Nanobody mutations against an Orobanchaceae pectinesterase inhibitor domain

A phenylalanine, set on a helix among charged neighbours, marked the site on this target, a pectinesterase inhibitor domain-containing protein from Orobanchaceae. The binder was a 115-residue nanobody. All structures and outcomes here were computed rather than measured, and real binding may differ.

Target sequence: MEHFAPHYFLPIAILFLLTPRSFGDTQSLIVKICHQTSDFGFCQNTFNKHLFNPETDTKGLSQIAVTQTLIHATNTKIFISKAIRSEKDVELQNLYKICEVGYENLVGQFTDANFAFGRGDIRSMLFYVGKCERFVTDCQYVMGNQAPQLDVQNAQNRVLVQMSLFSGQLIG

Starting nanobody: QVQLVESGGGLVQAGGSLRLSCAASGFLSSKAYLAWYRQAPGKEREWVAAILWSVDFTKYADSVKGRFTISRDNAKNTVYLQMNSLKPEDTAVYYCYVLQSDFYWGQGTQVTVSA

The two are predicted to dock like this:
């Protein structure tokens, strides 16, 4: 028989006897990581959308974060490249070119991080990931509020970089 | 690898002028983005002005428009910040920044504007 103890008021230590251990442990890791990011909801939704199995440890969460960052950053780089080709305002076009340099670096660093992660070289993976928030910041500073769709993408890529860093730091 | 060395800071009276230099040692890509930042005591580092290395393009923070001019000399691998009509609120450590295949910061140079 299950007992719902006073521990109901703690940040959840859900009953070990009634829930799959992987669900409670995985969700606790996701909450721990996502509280450190600039957007908890986006972070949590991204992890949960891409879970492969009910037992996902810090390595599995890191794989999700690194993969999703590479996908989203590549899509943003493509968006920027298209914007550069179509933009008639020379000032705005040059701002997109600055963002393009940043996202070329972000994609390159995450490509290297993904290879390092695949080899089990977490130290190198964290080094590559740890540089990347700056590249998003550079684009945000120069664009200001001049590209609302890119503003959304910058905010999301920042969270994805943070997810990759904070999940990777838990691998041990 | 790029190293950045700022120079030209100092003490100046309000209304005066200073010219900062940032000498880069190492290769600057044709895609390089260069900027000046500043940090006043107790404040976060603030973007001031930016220039592209190979295209005639500059951009300024609102607080310095019309008073500061960023420029470059590609042959000398150097970026400049001409600061005119200086105000006490311009007092800060000024940092050079480069973004290309990586990002790089200079050590900073102190600018102090007395009333």
């Amino acid at each position: 028989m299950e007992h719902f103890a006073p521990h109901y008021f703690l940040p959840i230590a859900i009953l070990f006897l009634l829930t799959p251990r992987s669900f409670g442990d995985t969700q606790s890791l996701i909450v721990k990581i996502c509280h450190q990011t600039s957007d908890f909801g986006f972070c949590q939704n991204t992890f949960n959308k891409h879970l492969f199995n009910p037992e996902t440890d810090t390595k599995g969460l890191s794989q999700i974060a690194v993969t999703q960052t590479l996908i989203h950053a590549t899509n943003t780089k493509i968006f920027i490249s298209k914007a550069i080709r179509s933009e008639k305002d020379v000032e705005l076009q040059n701002l997109y070119k600055i963002c393009e340099v940043g996202y070329e670096n972000l994609v390159g660093q995450f490509t290297d991080a993904n290879f390092a992660f695949g080899r089990g070289d977490i130290r190198s993976m964290l080094f590559y990931v740890g540089k990347c928030e700056r590249f998003v910041t550079d684009c945000q500073y120069v664009m200001g509020n001049q590209a609302p769709q890119l503003d959304v993408q910058n905010a999301q890529n920042r969270v994805l970089v943070q997810m990759s860093l904070f999940s990777g730091q838990l691998i041990g | 690898q790029v190293q950045l060395v700022e120079s030209g800071g100092g003490l100046v009276q309000a209304g005066g002028s200073l010219r900062l230099s940032c000498a880069a040692s190492g290769f600057l890509s044709s895609k390089a983005y260069l900027a000046w930042y500043r940090q006043a005591p107790g404040k976060e580092r603030e973007w001031v002005a930016a220039i592209l290395w190979s295209v005639d393009f500059t951009k300024y923070a609102d607080s310095v428009k019309g008073r500061f001019t960023i420029s470059r000399d590609n042959a000398k691998n150097t970026v400049y910040l001409q600061m005119n009509s200086l105000k006490p609120e311009d007092t800060a450590v000024y940092y050079c920044y480069v973004l290309q295949s990586d990002f790089y910061w200079g050590q900073g140079t102190q600018v102090t504007v007395s009333a």

Residues are numbered sequentially along each chain, not by an antibody scheme. The phenylalanine was the target's F135, with K131, R134 and D138 nearby. The nanobody's CDR3 covered this patch, while CDR1 and CDR2 reached a second helical stretch around the target's I98. Every mutation was in the nanobody, and each mutant was made from the running best, initially the starting design, and compared with it.

Mutant 1. Y97I changed a CDR3 tyrosine that lay against the target's R134 and D138 and hydrogen-bonded to D138. Modelled in complex with the target, the variant was seemingly a far weaker binder. It had no reliable pose from which to read new contacts. Isoleucine lacks both a flat ring to rest against arginine and a hydroxyl to offer aspartate, so it probably suited this charged surface poorly.

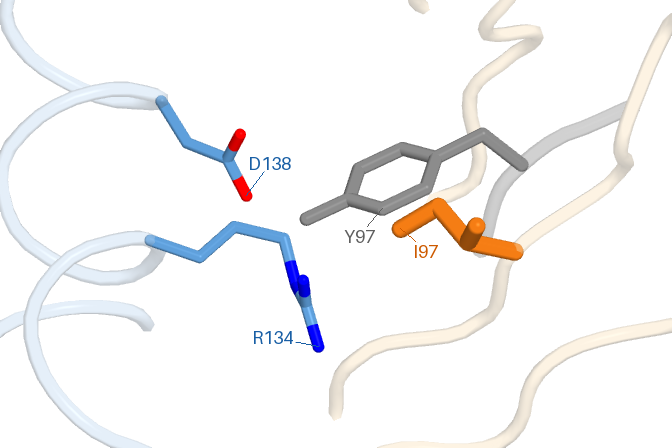
Y97I beside target R134 and D138, with the old side chain in gray, the new one in orange and target residues in blue. These views use one predicted model apiece and draw its polar contacts as dashes; the text follows the consensus of the predictions, so the two can differ.

Mutant 2. L99I rearranged the CDR3 leucine that nestled against target V101, F135 and D138. Predicted binding after L99I was worse than that of the running best. The isoleucine kept V101 and F135 but exchanged D138 for N105. Elsewhere, nanobody Y37 gained a hydrogen bond to D138 and nanobody W105 met R134, without making up the difference. As the two side chains are equally large and similarly hydrophobic, shape was the likely cause: isoleucine branches closer to the backbone.

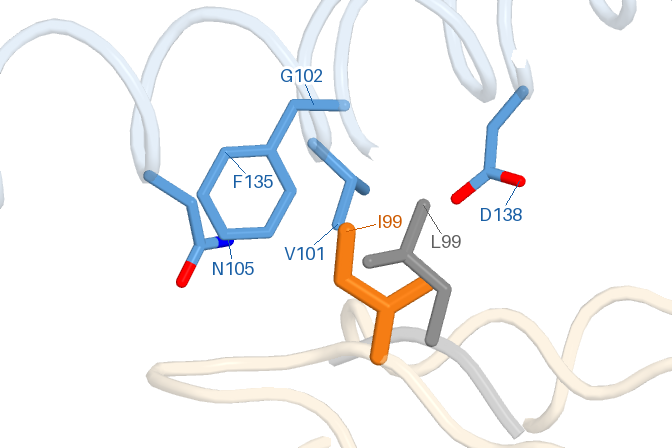
L99I among target V101, N105, F135 and D138.

Mutant 3. L99K put a lysine in place of the same leucine, between target V101, F135 and D138. Given L99K, the variant was expected to fall far short of the running best in binding. No dependable complex emerged. Although D138 offered a possible partner for the charge, the valine and phenylalanine probably made this spot too nonpolar for an amino group that would have to shed water.

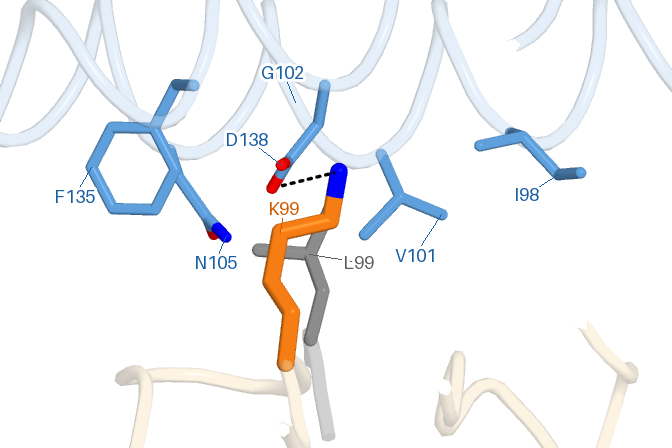
L99K with target I98, V101, F135 and D138.

Mutant 4. D102W replaced the CDR3 aspartate that formed a salt bridge with target K131. The modelled variant appeared to be a weaker binder. Tryptophan spread across Q109, K131 and F135, and the nanobody's Y37 bond to D138 and W105 contact with R134 appeared again. However, the K131 salt bridge was gone, as was another between nanobody K31 and target E104. Extra contact area apparently did not repay the lost charge pairing.

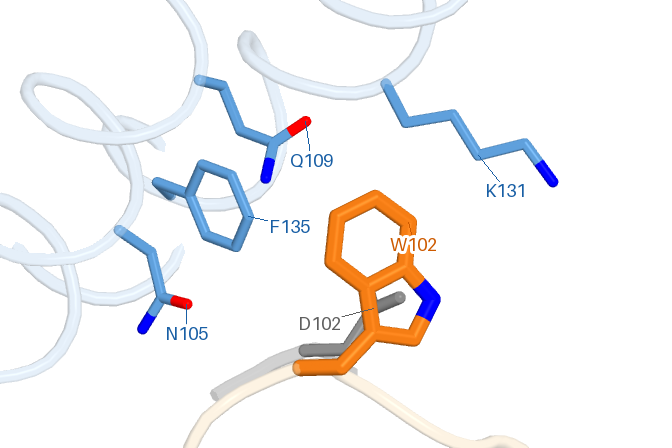
D102W alongside target Q109, K131 and F135.

Mutant 5. F57N+Y97Q exchanged two aromatic residues for amides. F57 in CDR2 had rested on target E91, N94, L95 and I98, and Y97 on R134 and D138. Binding after these mutations was predicted to be much worse than that of the running best, and the nanobody's placement became uncertain. Amides can hydrogen-bond but probably could not replace the broad faces of the rings. Since Y97I alone had been so damaging, this result did not establish a cost for F57N.

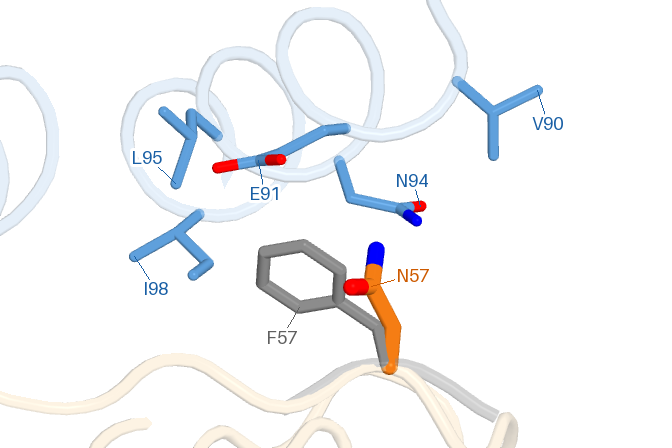
F57N, laid onto the earlier design's pose, near target E91, N94, L95 and I98.

Mutant 6. K31S shortened the CDR1 lysine that paired with target E104. With this mutation, the variant was expected to bind less well than the running best. Serine only grazed V101, while nanobody Y37 picked up a hydrogen bond to D138. Losing the charge and reach needed for E104 was a plausible cause, though the complex still held a defined pose.

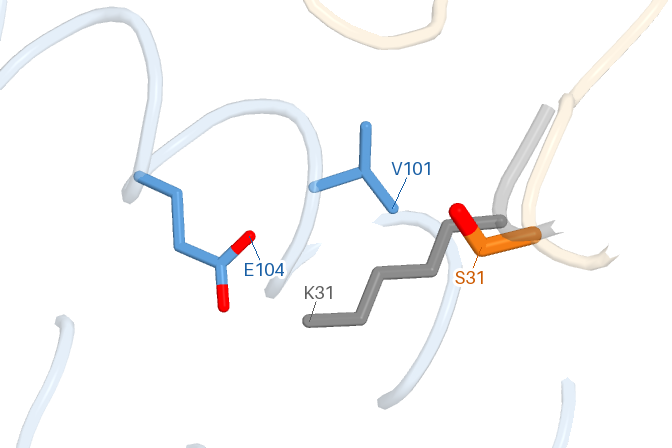
K31S near target V101 and E104.

Mutant 7. K59Q+L99I altered both CDR2 and CDR3. K59 had formed a salt bridge with target E91 and leaned on L95, while L99 had met V101, F135 and D138. In the model, this variant looked like a far weaker binder, with no trustworthy pose. L99I alone had done less harm, which suggested that neutral glutamine added to the damage by giving up the charge pair with E91.

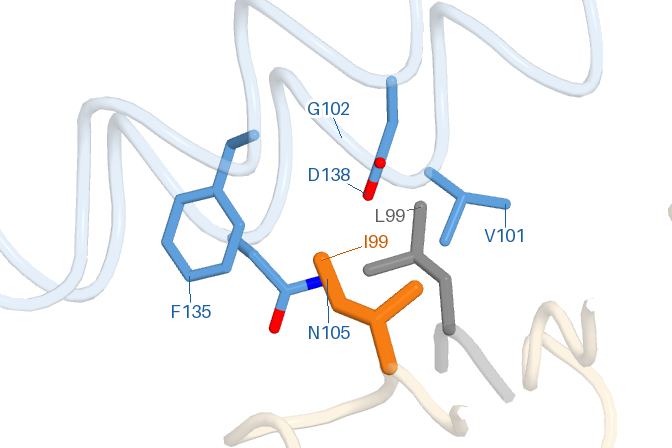
L99I from the K59Q+L99I mutant, with target V101, N105, F135 and D138.

Mutant 8. S101G removed the side chain of a CDR3 serine that only brushed target N105. Computed binding after S101G was far worse than that of the running best, and no convincing pose was found. So light a contact did not explain the result. Glycine may have loosened the loop that positioned nanobody L99, Q100, D102 and F103.

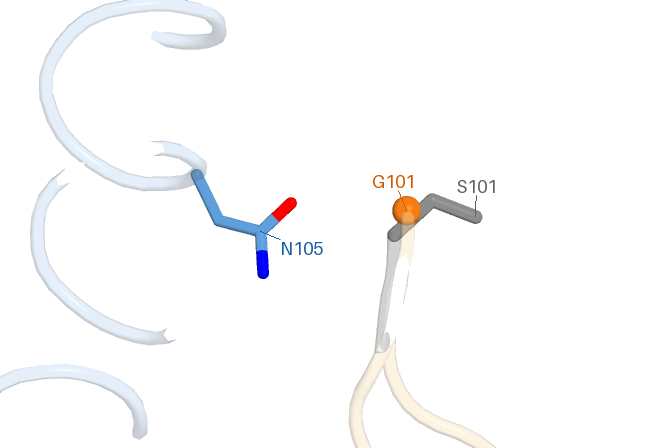
S101G next to target N105.

Mutant 9. D102Y+F103K changed adjacent CDR3 residues: the aspartate paired with target K131, and the phenylalanine lying on K131, R134 and F135. Given this pair, the variant was expected to trail the running best in binding by a wide margin. Its position on the target was unresolved. The mutations removed a negative charge and added a positive one beside a lysine and an arginine, so repulsion and the loss of the ring against F135 were both plausible. Their shares could not be separated.

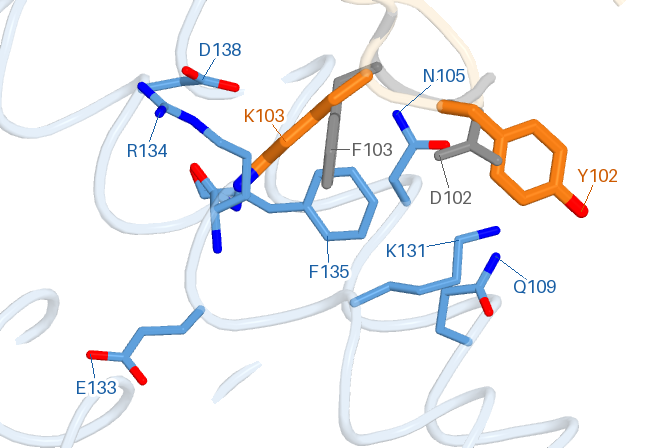
D102Y+F103K, laid onto the earlier design's pose, facing target K131, R134 and F135.

Mutant 10. K59Y substituted a tyrosine for the lysine that engaged target E91 and L95. Modelled with the target, the variant seemed a much weaker binder and lacked a reliable pose. A ring might have covered L95, but it could not form a salt bridge with E91. Together with mutant 7, this pointed to a need for lysine's positive tip on a flexible stem.

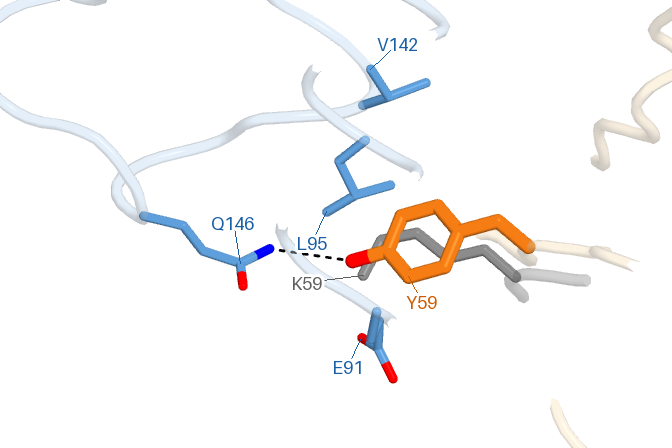
K59Y with target E91, L95, V142 and Q146.

Mutant 11. Y33V+L99W shrank the CDR1 tyrosine that covered target I98 and V142 and enlarged the leucine against V101, F135 and D138. Predicted binding after these mutations was far below that of the running best. The model could not place the nanobody with confidence. Valine may have left a gap while tryptophan crowded its neighbours, but neither was tested alone.

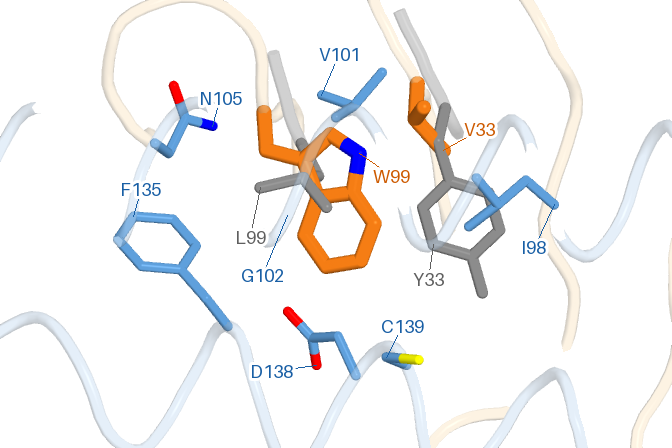
Y33V+L99W around target I98, V101, F135 and D138.

Mutant 12. Y33F+L99K took the hydroxyl off the ring over target I98 and V142 and again put lysine at the leucine's place by V101, F135 and D138. The variant was expected to fall well short of the running best in binding, and no settled pose resulted. L99K had done as much by itself, so little could be learned about Y33F.

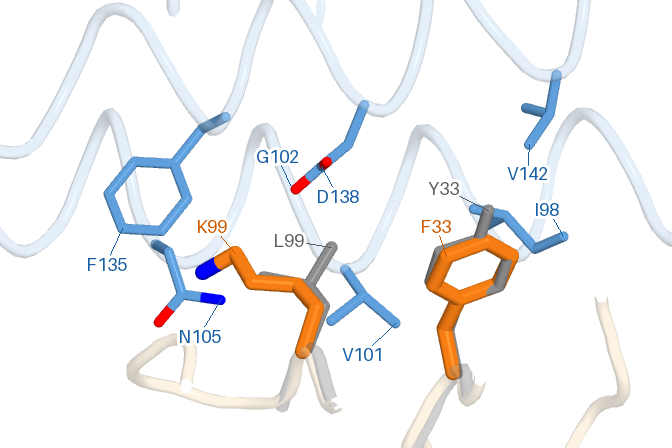
Y33F+L99K, laid onto the earlier design's pose, near target I98, V101, F135 and V142.

Mutant 13. Y33P+L99A reduced the same two side chains, which together spanned target I98, V142, V101, F135 and D138. The modelled variant was seemingly a far weaker binder, again without a credible pose. Much of the hydrophobic contact at the centre of the site was probably lost, and proline could also have distorted the backbone. Either mutation might have been responsible.

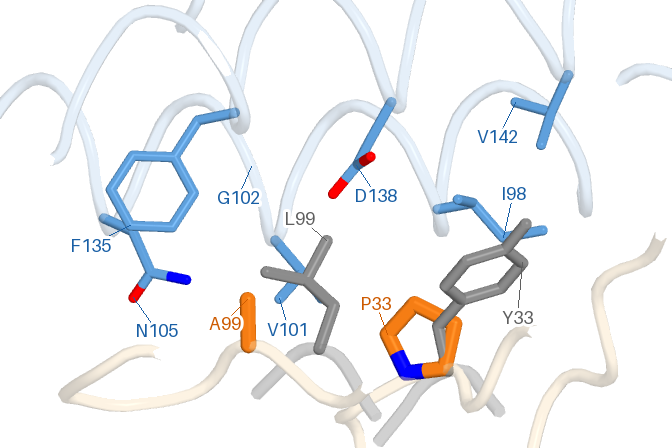
Y33P+L99A with target I98, V101, F135 and V142.

Mutant 14. F57R+Y97K placed positive charges where nanobody rings had rested on target E91, N94, L95 and I98 and on R134 and D138. Binding was predicted to be much worse than that of the running best, with the pose left uncertain. Each new residue had an acid nearby, but arginine would also have faced nonpolar L95 and I98, and lysine the like-charged R134. As in mutant 5, the loss of Y97 might have been sufficient.

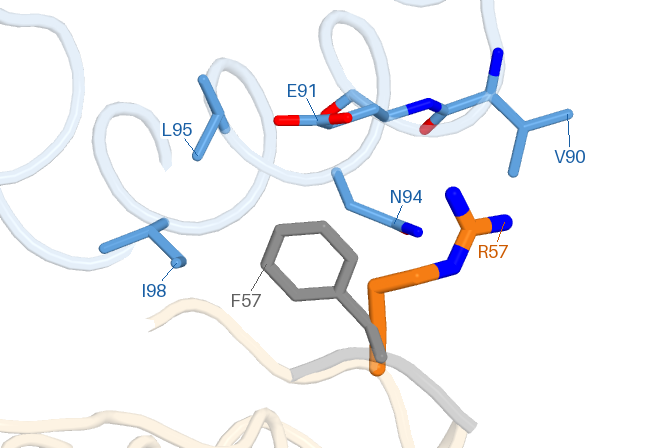
F57R, laid onto the earlier design's pose, beside target E91, N94, L95 and I98.

Mutant 15. W53A+S101N trimmed a CDR2 tryptophan that had no consistent target contact and replaced the serine that skimmed target N105. Given these mutations, the variant was expected to surpass the running best in binding, and it became the new running best. A53 likewise made no consistent contact, and N101 lightly touched N105 and Q109. Nanobody D102 gained a backbone hydrogen bond to N105, possibly because CDR3 sat more favorably, but neither mutation could be credited alone. Nanobody L52 lost contact with N94, and the K31 salt bridge to E104 disappeared, so that bridge was evidently not essential.

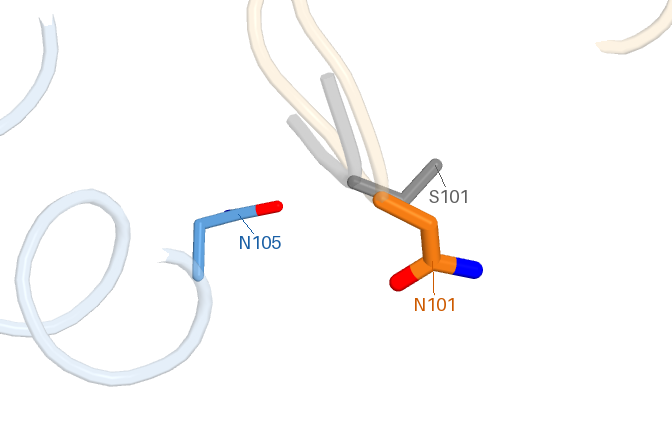
S101N next to target N105.

Mutant 16. V55T, added to W53A+S101N, changed a CDR2 valine that sat loosely by target N94 and K97. In the modelled complex, the variant was seemingly a stronger binder, and it took over as the running best. Threonine formed a hydrogen bond to N94. It has nearly the shape of valine, with a hydroxyl in place of one methyl, so it probably satisfied a polar neighbour without disturbing the loop.

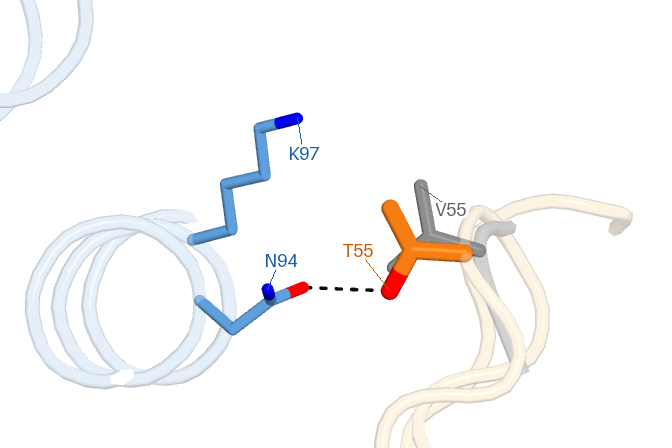
V55T beside target N94 and K97.

Mutant 17. T55S+N101D removed the methyl from the threonine bonded to target N94 and made an acid of the asparagine near N105 and Q109. Predicted binding after these mutations was worse than that of the running best, and neither was kept. Serine preserved the N94 hydrogen bond, while aspartate still brushed N105 but no longer Q109. These small differences did not clearly explain the decline. The missing methyl or a new negative charge beside nanobody D102 could have contributed.

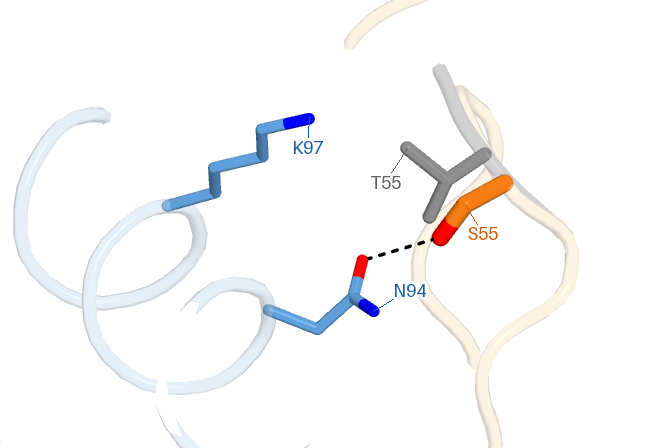
T55S with target N94 and K97.

The best design overall was mutant 16, carrying W53A+V55T+S101N. It had a confidently modelled interface and was predicted to bind far better than the starting nanobody.

Final nanobody: QVQLVESGGGLVQAGGSLRLSCAASGFLSSKAYLAWYRQAPGKEREWVAAILASTDFTKYADSVKGRFTISRDNAKNTVYLQMNSLKPEDTAVYYCYVLQNDFYWGQGTQVTVSA

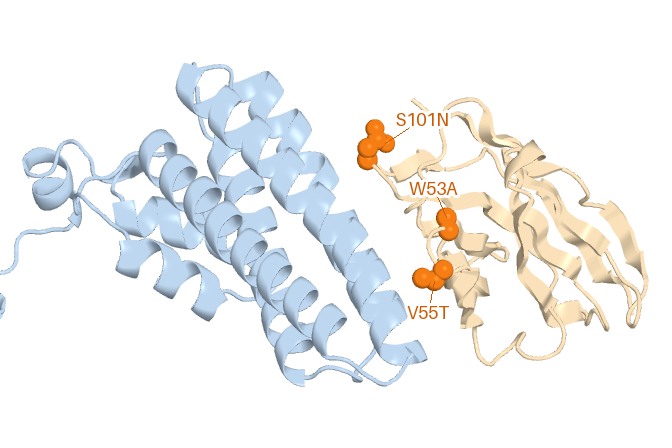
The whole final complex, with the target in pale blue, the nanobody in pale orange and the side chains that differ from the start as orange spheres.

The predictions favored keeping the central contacts and refining the margins. The clearest preferences in the nanobody were for leucine at 99 against target V101 and F135, tyrosine at 97 to meet R134 and bond with D138, lysine at 59 opposite E91, and aspartate at 102 opposite K131. The interface also rested on aromatic rings from nanobody Y33 over I98 and V142, F57 over L95 and I98, and F103 over R134 and F135, although these were only changed in combination. Nanobody W47 against Y141 and L52 against target K97 and I98 completed the packing and were never varied.

At the margins, the predictions favored threonine at nanobody position 55 to bond with target N94, and asparagine at 101 together with alanine at 53, leaving the backbones of Q100 and D102 bonded to target N105. They argued against a charge or a different branching at 99, glycine at 101, serine at 31 in the starting design, and trading the salt bridges at 59 or 102 for aromatic bulk.